Interviewer: An aspartate sits beside hydrophobic side chains on this target, an acyl-CoA thioesterase from the Terrabacteria group.

The target sequence is: MEMEKRKVSDSIVETVHMVRPQHLNASDRLFGGALMQWIDEVAGMVAKRHTRRNVITASVDSLSFLRGAYVKDTVVIIGKVTYVGNTSMEVKVDTYVEALSGERTPINHAYFTMVALDKNDRPVRVPRLELETEEEKEEWDKGEKRRELRMMRKEEGL

The starting nanobody is: QVQLVESGGGLVQPGGSLRLSCAASGIIFRVAHMGWYRQAPGKQRELVARSNPFGNIDYADSVKGRFTISRDNDKSTVYLQMNSLKPEDTAVYYCNIMRFNLRTEEISHSWGQGTQVTVSS

The predicted pose of the binder on its target:
């Protein structure tokens, strides 16, 4: 049986948002809910590109924000697949504030577990991940460890 | 144990509006994938709307622009605002939680009892 493979680069998503007044909380910072929605959208787009299937977010690791973002800030969100299981994939989503110089300062790093679904909302096998660079191979090894830890911690699924 | 209790169904004329509510208990509501499905007589149950915990929403094509799903985490309640109702919207509407088990890789659903919506002149 021939297994379908996709490159990491085939599904990378980069989005750019300008922080506007409607995105702010009462303290004039980017509202965490708005940012979380943008990050989840990126994770979903990556998973859809990798699988060509409907997807759901099964879990998210490490959603702590390193720093805030403010009105008129440019927020850059980049997602890529780092590991695949049977019906699931891990998507790393990195979030930055980009200065006028082009310098990017990280504000969040998150790992999403995304699951591919068929037309009946049942999990389906996802394509294997073709690793091209040493960085991708390293992320795969770390992703395997993250998945093992995630499974050891879970007593109830989301 | 998960419990879902729907309310807000009823009889309405075409073009009218209804708001369905679903109170959830026995779960961590803030992180739940909440949805509404419907089933007309003689038809299969179909997705109407699903809200993920991050605010991203999926609607059936047949209800886009007319129905709005929303959630209130403080009340552990999900809502379906149904506007511009048509006779084709007549069905029993079910509140739903969809969960994925990371270890078994299985999806499970929890269902409410359903609430009848009837659209007729």
């Amino acid at each position: 049986m021939e297994m379908e493979k996709r490159k990491v680069s085939d599904s990378i998503v980069e989005t750019v948002h300008m922080v506007r007044p409607q995105h702010l909380n009462a303290s004039d910072r980017l509202f965490g809910g708005a940012l979380m929605q943008w990050i989840d959208e990126v994770a979903g787009m990556v998973a859809k590109r990798h699988t060509r299937r409907n997807v759901i977010t099964a879990s998210v690791d490490s959603l702590s924000f390193l720093r805030g973002a403010y009105v008129k800030d440019t927020v850059v969100i980049i997602g890529k697949v780092t590991y695949v299981g049977n019906t699931s994939m891990e998507v790393k989503v990195d979030t930055y504030v980009e200065a006028l110089s082009g310098e990017r300062t990280p504000i969040n790093h998150a790992y999403f577990t995304m699951v591919a679904l068929d037309k009946n909302d049942r999990p389906v096998r996802v394509p294997r991940l073709e690793l091209e660079t040493e960085e991708e191979k390293e992320e795969w090894d770390k992703g395997e460890k993250r998945r093992e830890l995630r499974m050891m911690r879970k007593e109830e699924g989301l | 144990q998960v419990q879902l209790v729907e309310s807000g169904g009823g009889l309405v004329q075409p073009g009218g509006s209804l708001r369905l509510s679903c109170a959830a208990s026995g779960i961590i509501f803030r992180v739940a994938h909440m949805g509404w499905y419907r089933q007309a007589p003689g038809k299969q149950r179909e997705l109407v709307a699903r809200s993920n915990p991050f605010g991203n929403i999926d609607y059936a094509d047949s209800v886009k622009g007319r129905f709005t799903i929303s959630r209130d985490n403080d009340k552990s309640t999900v809502y379906l605002q149904m506007n511009s109702l048509k006779p084709e919207d007549t069905a029993v509407y079910y509140c739903n939680i969809m969960r994925f088990n990371l270890r078994t890789e299985e999806i499970s659903h929890s269902w409410g009892q359903g609430t009848q919506v009837t659209v007729s002149s």

How do they meet?

Designer: Every structure and outcome here is computed, and none is measured. That aspartate, target Asp40, hydrogen-bonds to binder Asn52 and Asn56 in CDR2 and touches binder Phe54. CDR3 covers a largely hydrophobic patch, while binder Tyr37 and Arg50 engage target Asp121.

Interviewer: Take A32L/F100Y. Binder Ala32 grazes target Leu158, and Phe100 rests on target Ala58, Val115 and Pro123.

Designer: Predicted binding is improved, so this becomes the parent sequence. Tyr100 keeps target Ala58 and Val115, while Leu32 has no lasting partner. The contacts don't explain the gain.

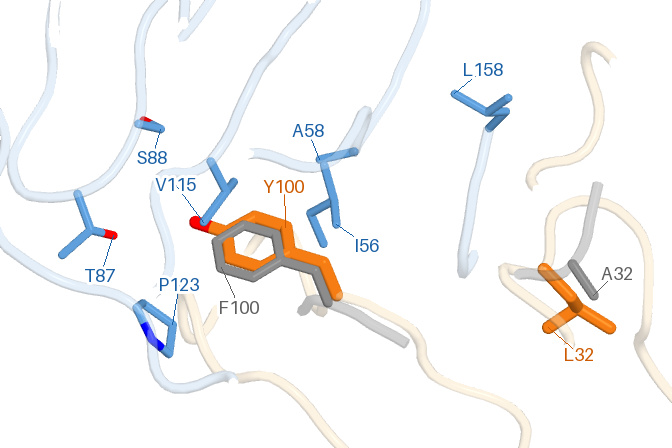
A32L/F100Y near target Ala58, Val115 and Leu158, with old side chains gray, new ones orange and target residues blue. Dashes in these pictures mark polar contacts in a single prediction; only those that persist from model to model count as bonds in the text.

Interviewer: What about Y100L/R103L? Tyr100 covers that patch, and Arg103 hydrogen-bonds to the target backbone from Met151 to Arg153.

Designer: The calculation disfavors it. Leu100 keeps the same partners, and Leu103 lies against target Met151, Lys154 and Glu155. Losing the ring or the backbone bonds may be responsible.

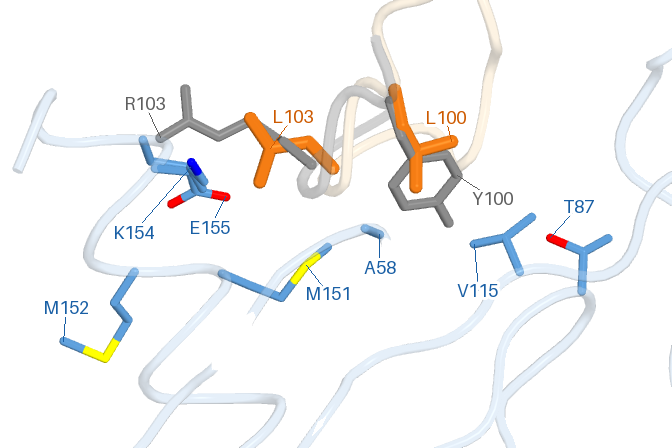
Y100L/R103L with target Ala58, Val115, Met151 and Lys154.

Interviewer: And R103E/I107V? Arg103 holds that backbone, and Ile107 touches target Leu117 and Pro123.

Designer: Predicted binding is essentially unchanged, and the parent sequence stays. Glu103 only brushes the target and Val107 keeps target Pro123, suggesting the arginine's bonds are dispensable.

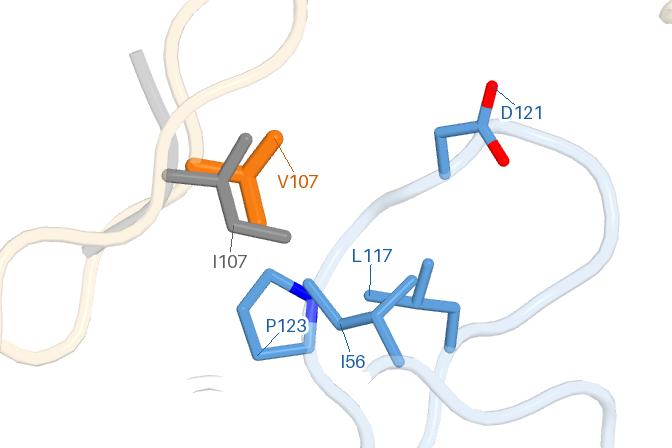
I107V beside target Leu117 and Pro123.

Interviewer: In F54T/L102F, Phe54 starts against target Met36, Asp40, Val60 and Leu158, and Leu102 against target Ser59.

Designer: This mutant is predicted to diminish binding sharply. The binder shifts, Thr54 hydrogen-bonds to target Asp40 but loses Val60, and Phe102 meets target Ala58, Thr113, Arg150 and Lys154. Either size change could disturb the fit.

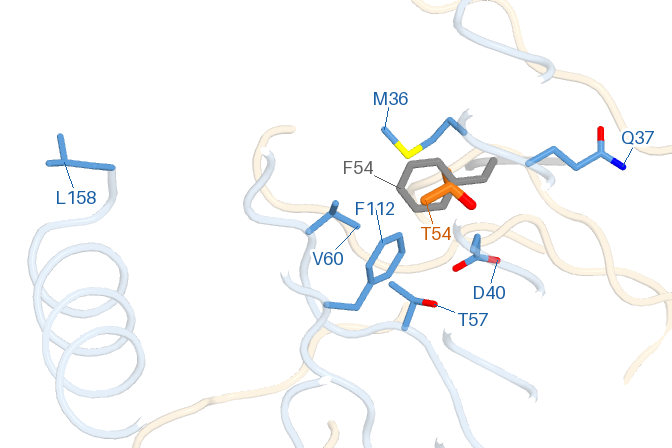
F54T among target Met36, Asp40, Val60 and Phe112.

Interviewer: H33I/R103K/I107Y revisits Arg103 and Ile107, and replaces His33, which touches target Ile56 and bonds to the backbone of target Thr57.

Designer: Predicted binding is greatly reduced. The pose moves, Ile33 keeps only target Ile56, Lys103 grazes target Met151, and Tyr107 adds target Ile56. Isoleucine's side chain cannot replace histidine's hydrogen bond, which may matter, as may tyrosine's bulk.

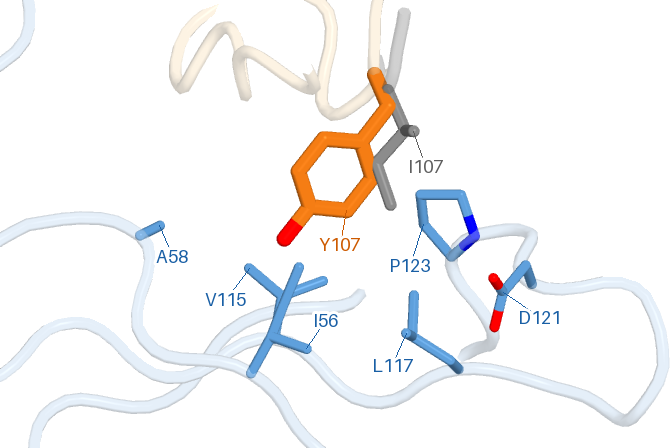
I107Y with target Ile56, Leu117 and Pro123.

Interviewer: How does F54L/R99Q fare? Phe54 sits by target Met36 and Val60, while Arg99 has no stable contact.

Designer: It is disfavored by the calculation. Leu54 keeps target Met36 and Asp40, trading Val60 and Leu158 for Phe112. Gln99 stays unengaged, though it could affect the loop indirectly.

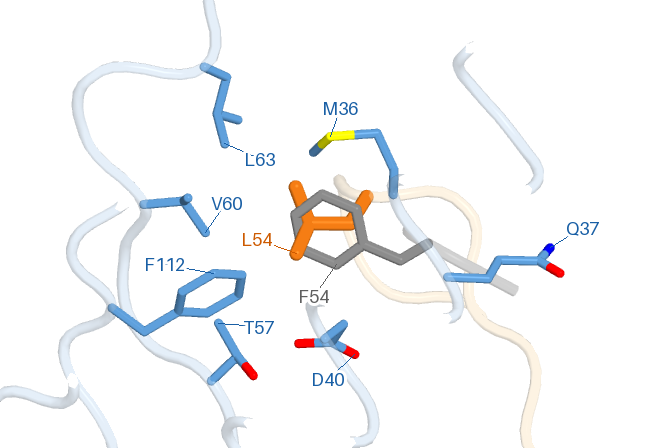
F54L near target Met36, Asp40 and Phe112.

Interviewer: F54K/R103K puts lysines in place of that ring and the backbone-binding arginine.

Designer: Predicted binding stays about level, so the parent sequence stands. In a shifted pose, Lys54 forms a salt bridge with target Asp40 and bonds to target Thr57 and Lys48, while Lys103 holds target Met151. That may offset hydrogen bonds lost by binder His33, Asn52 and Asn56.

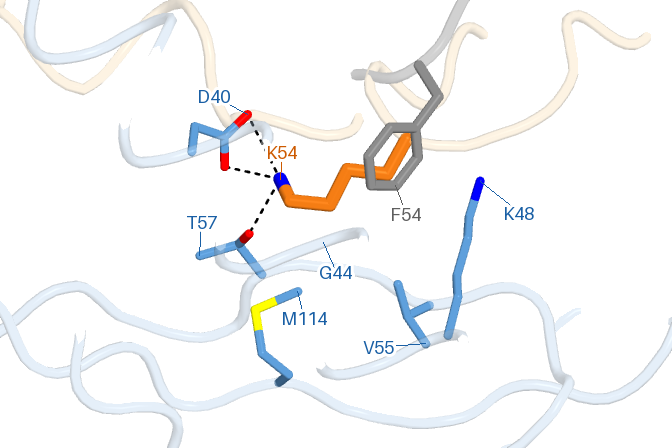
F54K with target Asp40, Lys48 and Thr57, the old binder overlaid on the new pose.

Interviewer: Consider F54Q/I107Y, changing the ring by target Met36 and the isoleucine by target Leu117.

Designer: The calculation strongly disfavors it. Both new side chains merely skim the target, and the displaced binder loses hydrogen bonds from His33 and Asn52. Unlike lysine, glutamine seems to offer nothing in return.

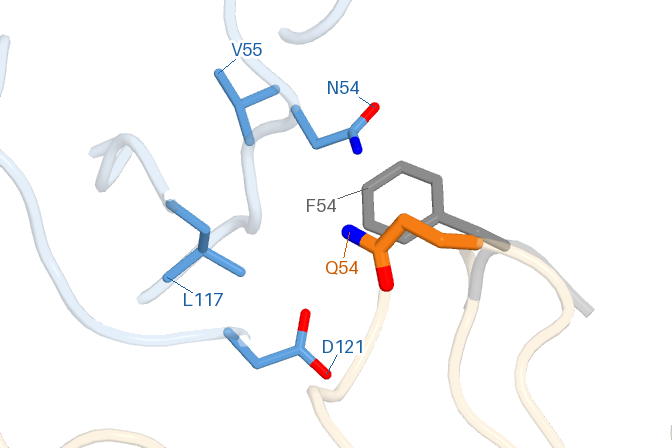
F54Q near target Asn54 and Val55, the old binder overlaid on the new pose.

Interviewer: What of I57T/M98L/I107V? Binder Ile57 has no regular partner, Met98 touches target Ile56 and Asp121, and Ile107 touches target Leu117 and Pro123.

Designer: It is predicted to boost binding and becomes the parent sequence. Binder Thr57 stays free, Leu98 keeps target Asp121, and Val107 keeps target Pro123. Binder Asp58 gains a salt bridge with target Lys48. The binder may settle better, but no substitution earns sole credit.

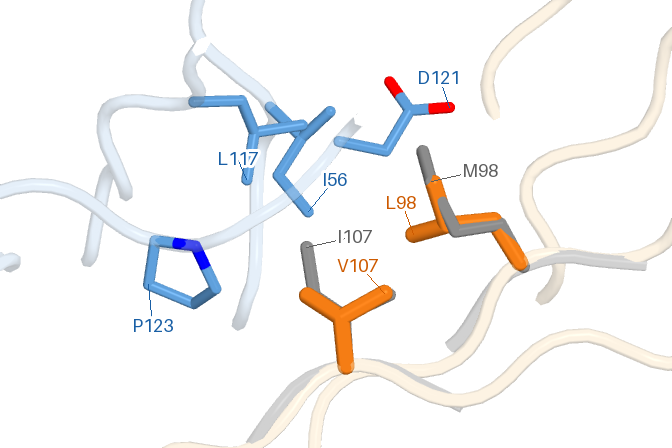
M98L/I107V with target Ile56, Asp121 and Pro123.

Interviewer: D58I/V107W alters that bridging aspartate and the valine on target Pro123.

Designer: Predicted binding falls steeply. The bridge disappears, and although Trp107 spreads over target Ile56, Ala58, Val115 and Pro123, binder Leu98 and His109 leave target Asp121. The large ring may displace its neighbors.

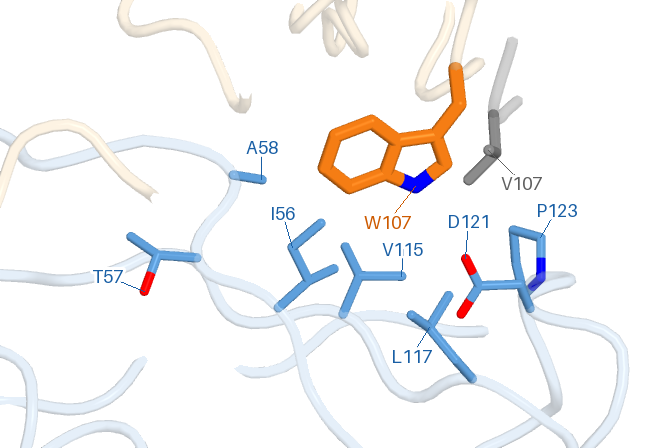
V107W among target Ile56, Ala58, Val115 and Pro123.

Interviewer: And F54L/D58N? Phe54 now touches target Met36, Asp40 and Val60, with Asp58 paired to target Lys48.

Designer: Predicted binding is about unchanged, and the parent sequence is kept. Leu54 meets target Asp40 and Phe112, and Asn58 loses the bridge. Apparently that bridge is optional, and leucine's effect depends on context.

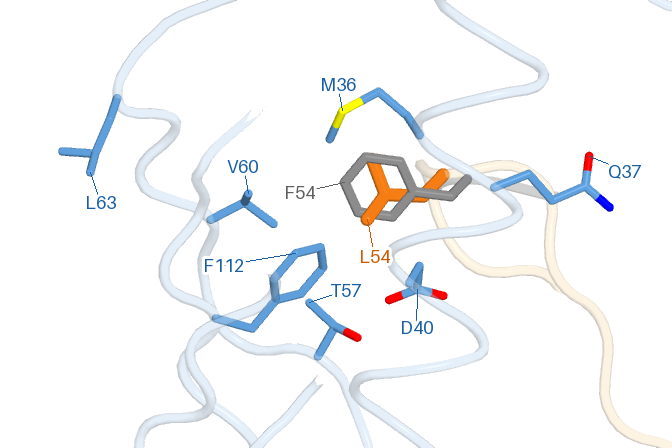
F54L beside target Asp40, Val60 and Phe112.

Interviewer: F54V/R99Y changes the same ring and the unengaged Arg99.

Designer: This mutant is heavily disfavored by the calculation. Val54 keeps the ring's partners and Tyr99 finds none, but the binder moves, breaking the hydrogen bonds of His33 and Tyr37. That movement may explain the cost.

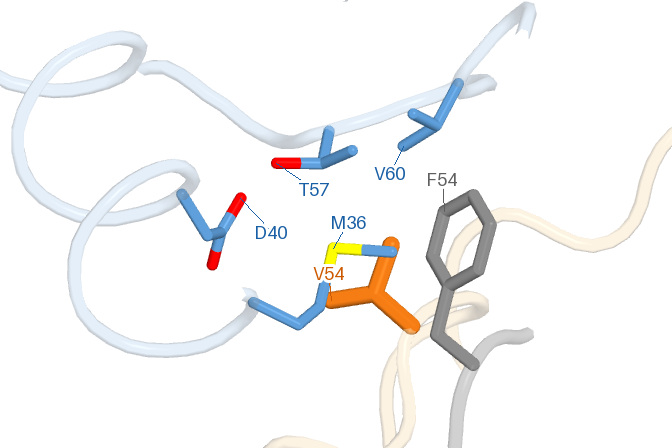
F54V with target Met36, Asp40 and Val60, the old binder overlaid on the new pose.

Interviewer: In N52M/G55R/L102V, Asn52 starts bonded to target Asp40, Gly55 grazes target Gln37, and Leu102 touches target Ser59.

Designer: Predicted binding is much reduced. Met52 loses contact, Arg55 reaches target Phe31, and Val102 moves to target Lys154. The lost hydrogen bond could matter, as could losing glycine's backbone freedom.

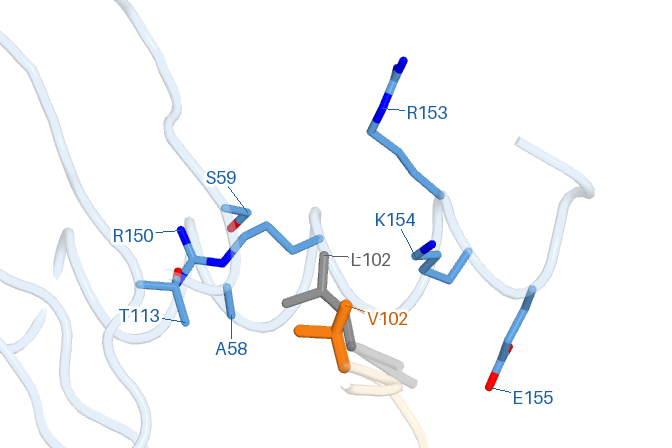
L102V near target Ser59 and Lys154.

Interviewer: What about F54Y/Y100M, at the rings on target Met36 and target Val115, respectively?

Designer: It is predicted to diminish binding greatly. Both positions keep their partners, Tyr54 adds target Thr57, and the bridge to target Lys48 goes. The contacts don't account for so large a drop.

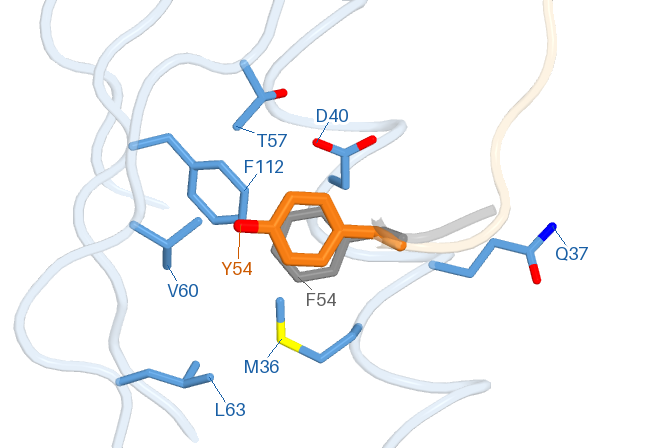
F54Y among target Met36, Asp40, Thr57 and Val60.

Interviewer: F29I/V31K changes CDR1 residues that have no persistent target contact.

Designer: The calculation favors it, making it the parent sequence. Ile29 stays off the target and Lys31 just brushes target Leu158, so the reason is unclear.

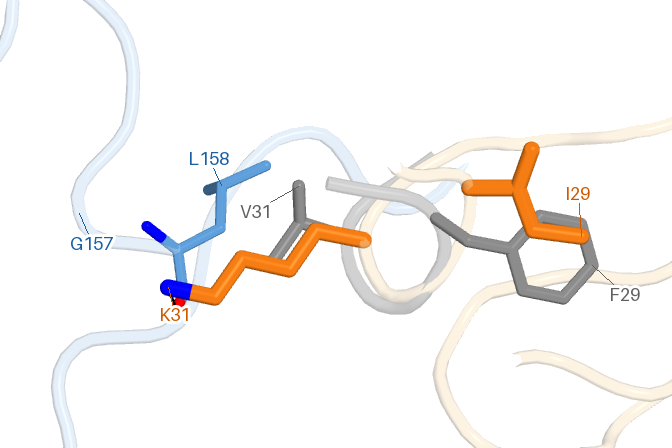
F29I/V31K with target Gly157 and Leu158.

Interviewer: And K31Y/L98A/L102P? The old residues reach target Leu158, Asp121 and Ser59, respectively.

Designer: Predicted binding drops sharply. Tyr31 and Ala98 lose contact, and Pro102 meets target Lys154. Alanine may leave a gap, or proline may distort CDR3.

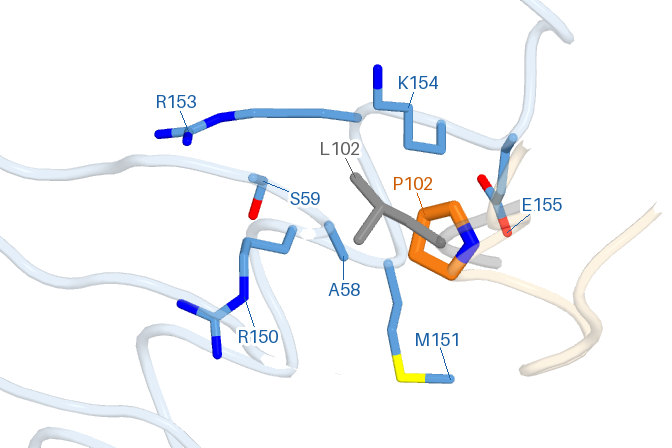
L102P beside target Ser59 and Lys154.

Interviewer: Which design comes out best?

Designer: The one carrying F29I/V31K/A32L/I57T/M98L/F100Y/I107V. Its predicted binding is greatly improved over the start, and its interface is modelled with confidence.

Its sequence is: QVQLVESGGGLVQPGGSLRLSCAASGIIIRKLHMGWYRQAPGKQRELVARSNPFGNTDYADSVKGRFTISRDNDKSTVYLQMNSLKPEDTAVYYCNILRYNLRTEEVSHSWGQGTQVTVSS

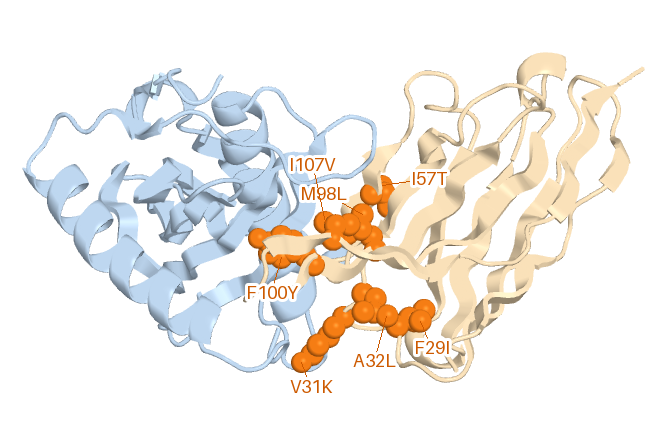
The final complex, with the target pale blue, the binder pale orange and substituted side chains as orange spheres.

Interviewer: What does this target want from a binder?

Designer: The predictions favor polar anchors around hydrophobic packing. Binder Asn52 and Asn56 bond to target Asp40, His33 to the backbone of target Thr57, and Tyr37 and Arg50 to target Asp121, while Glu105 pairs with target Arg147.

For packing, they favor binder Phe54 against target Met36 and Val60, an aromatic ring at 100 over target Ala58 and Val115, leucines at 98 and 102, and a compact aliphatic residue at 107 on target Pro123. The charges at binder positions 58 and 103 appear negotiable.

They disfavor mutants with large rings at 107 or nonpolar replacements for His33 or Asn52, and no mutant replacing Phe54 comes out ahead. Because the substitutions come in groups, each of these preferences remains an inference.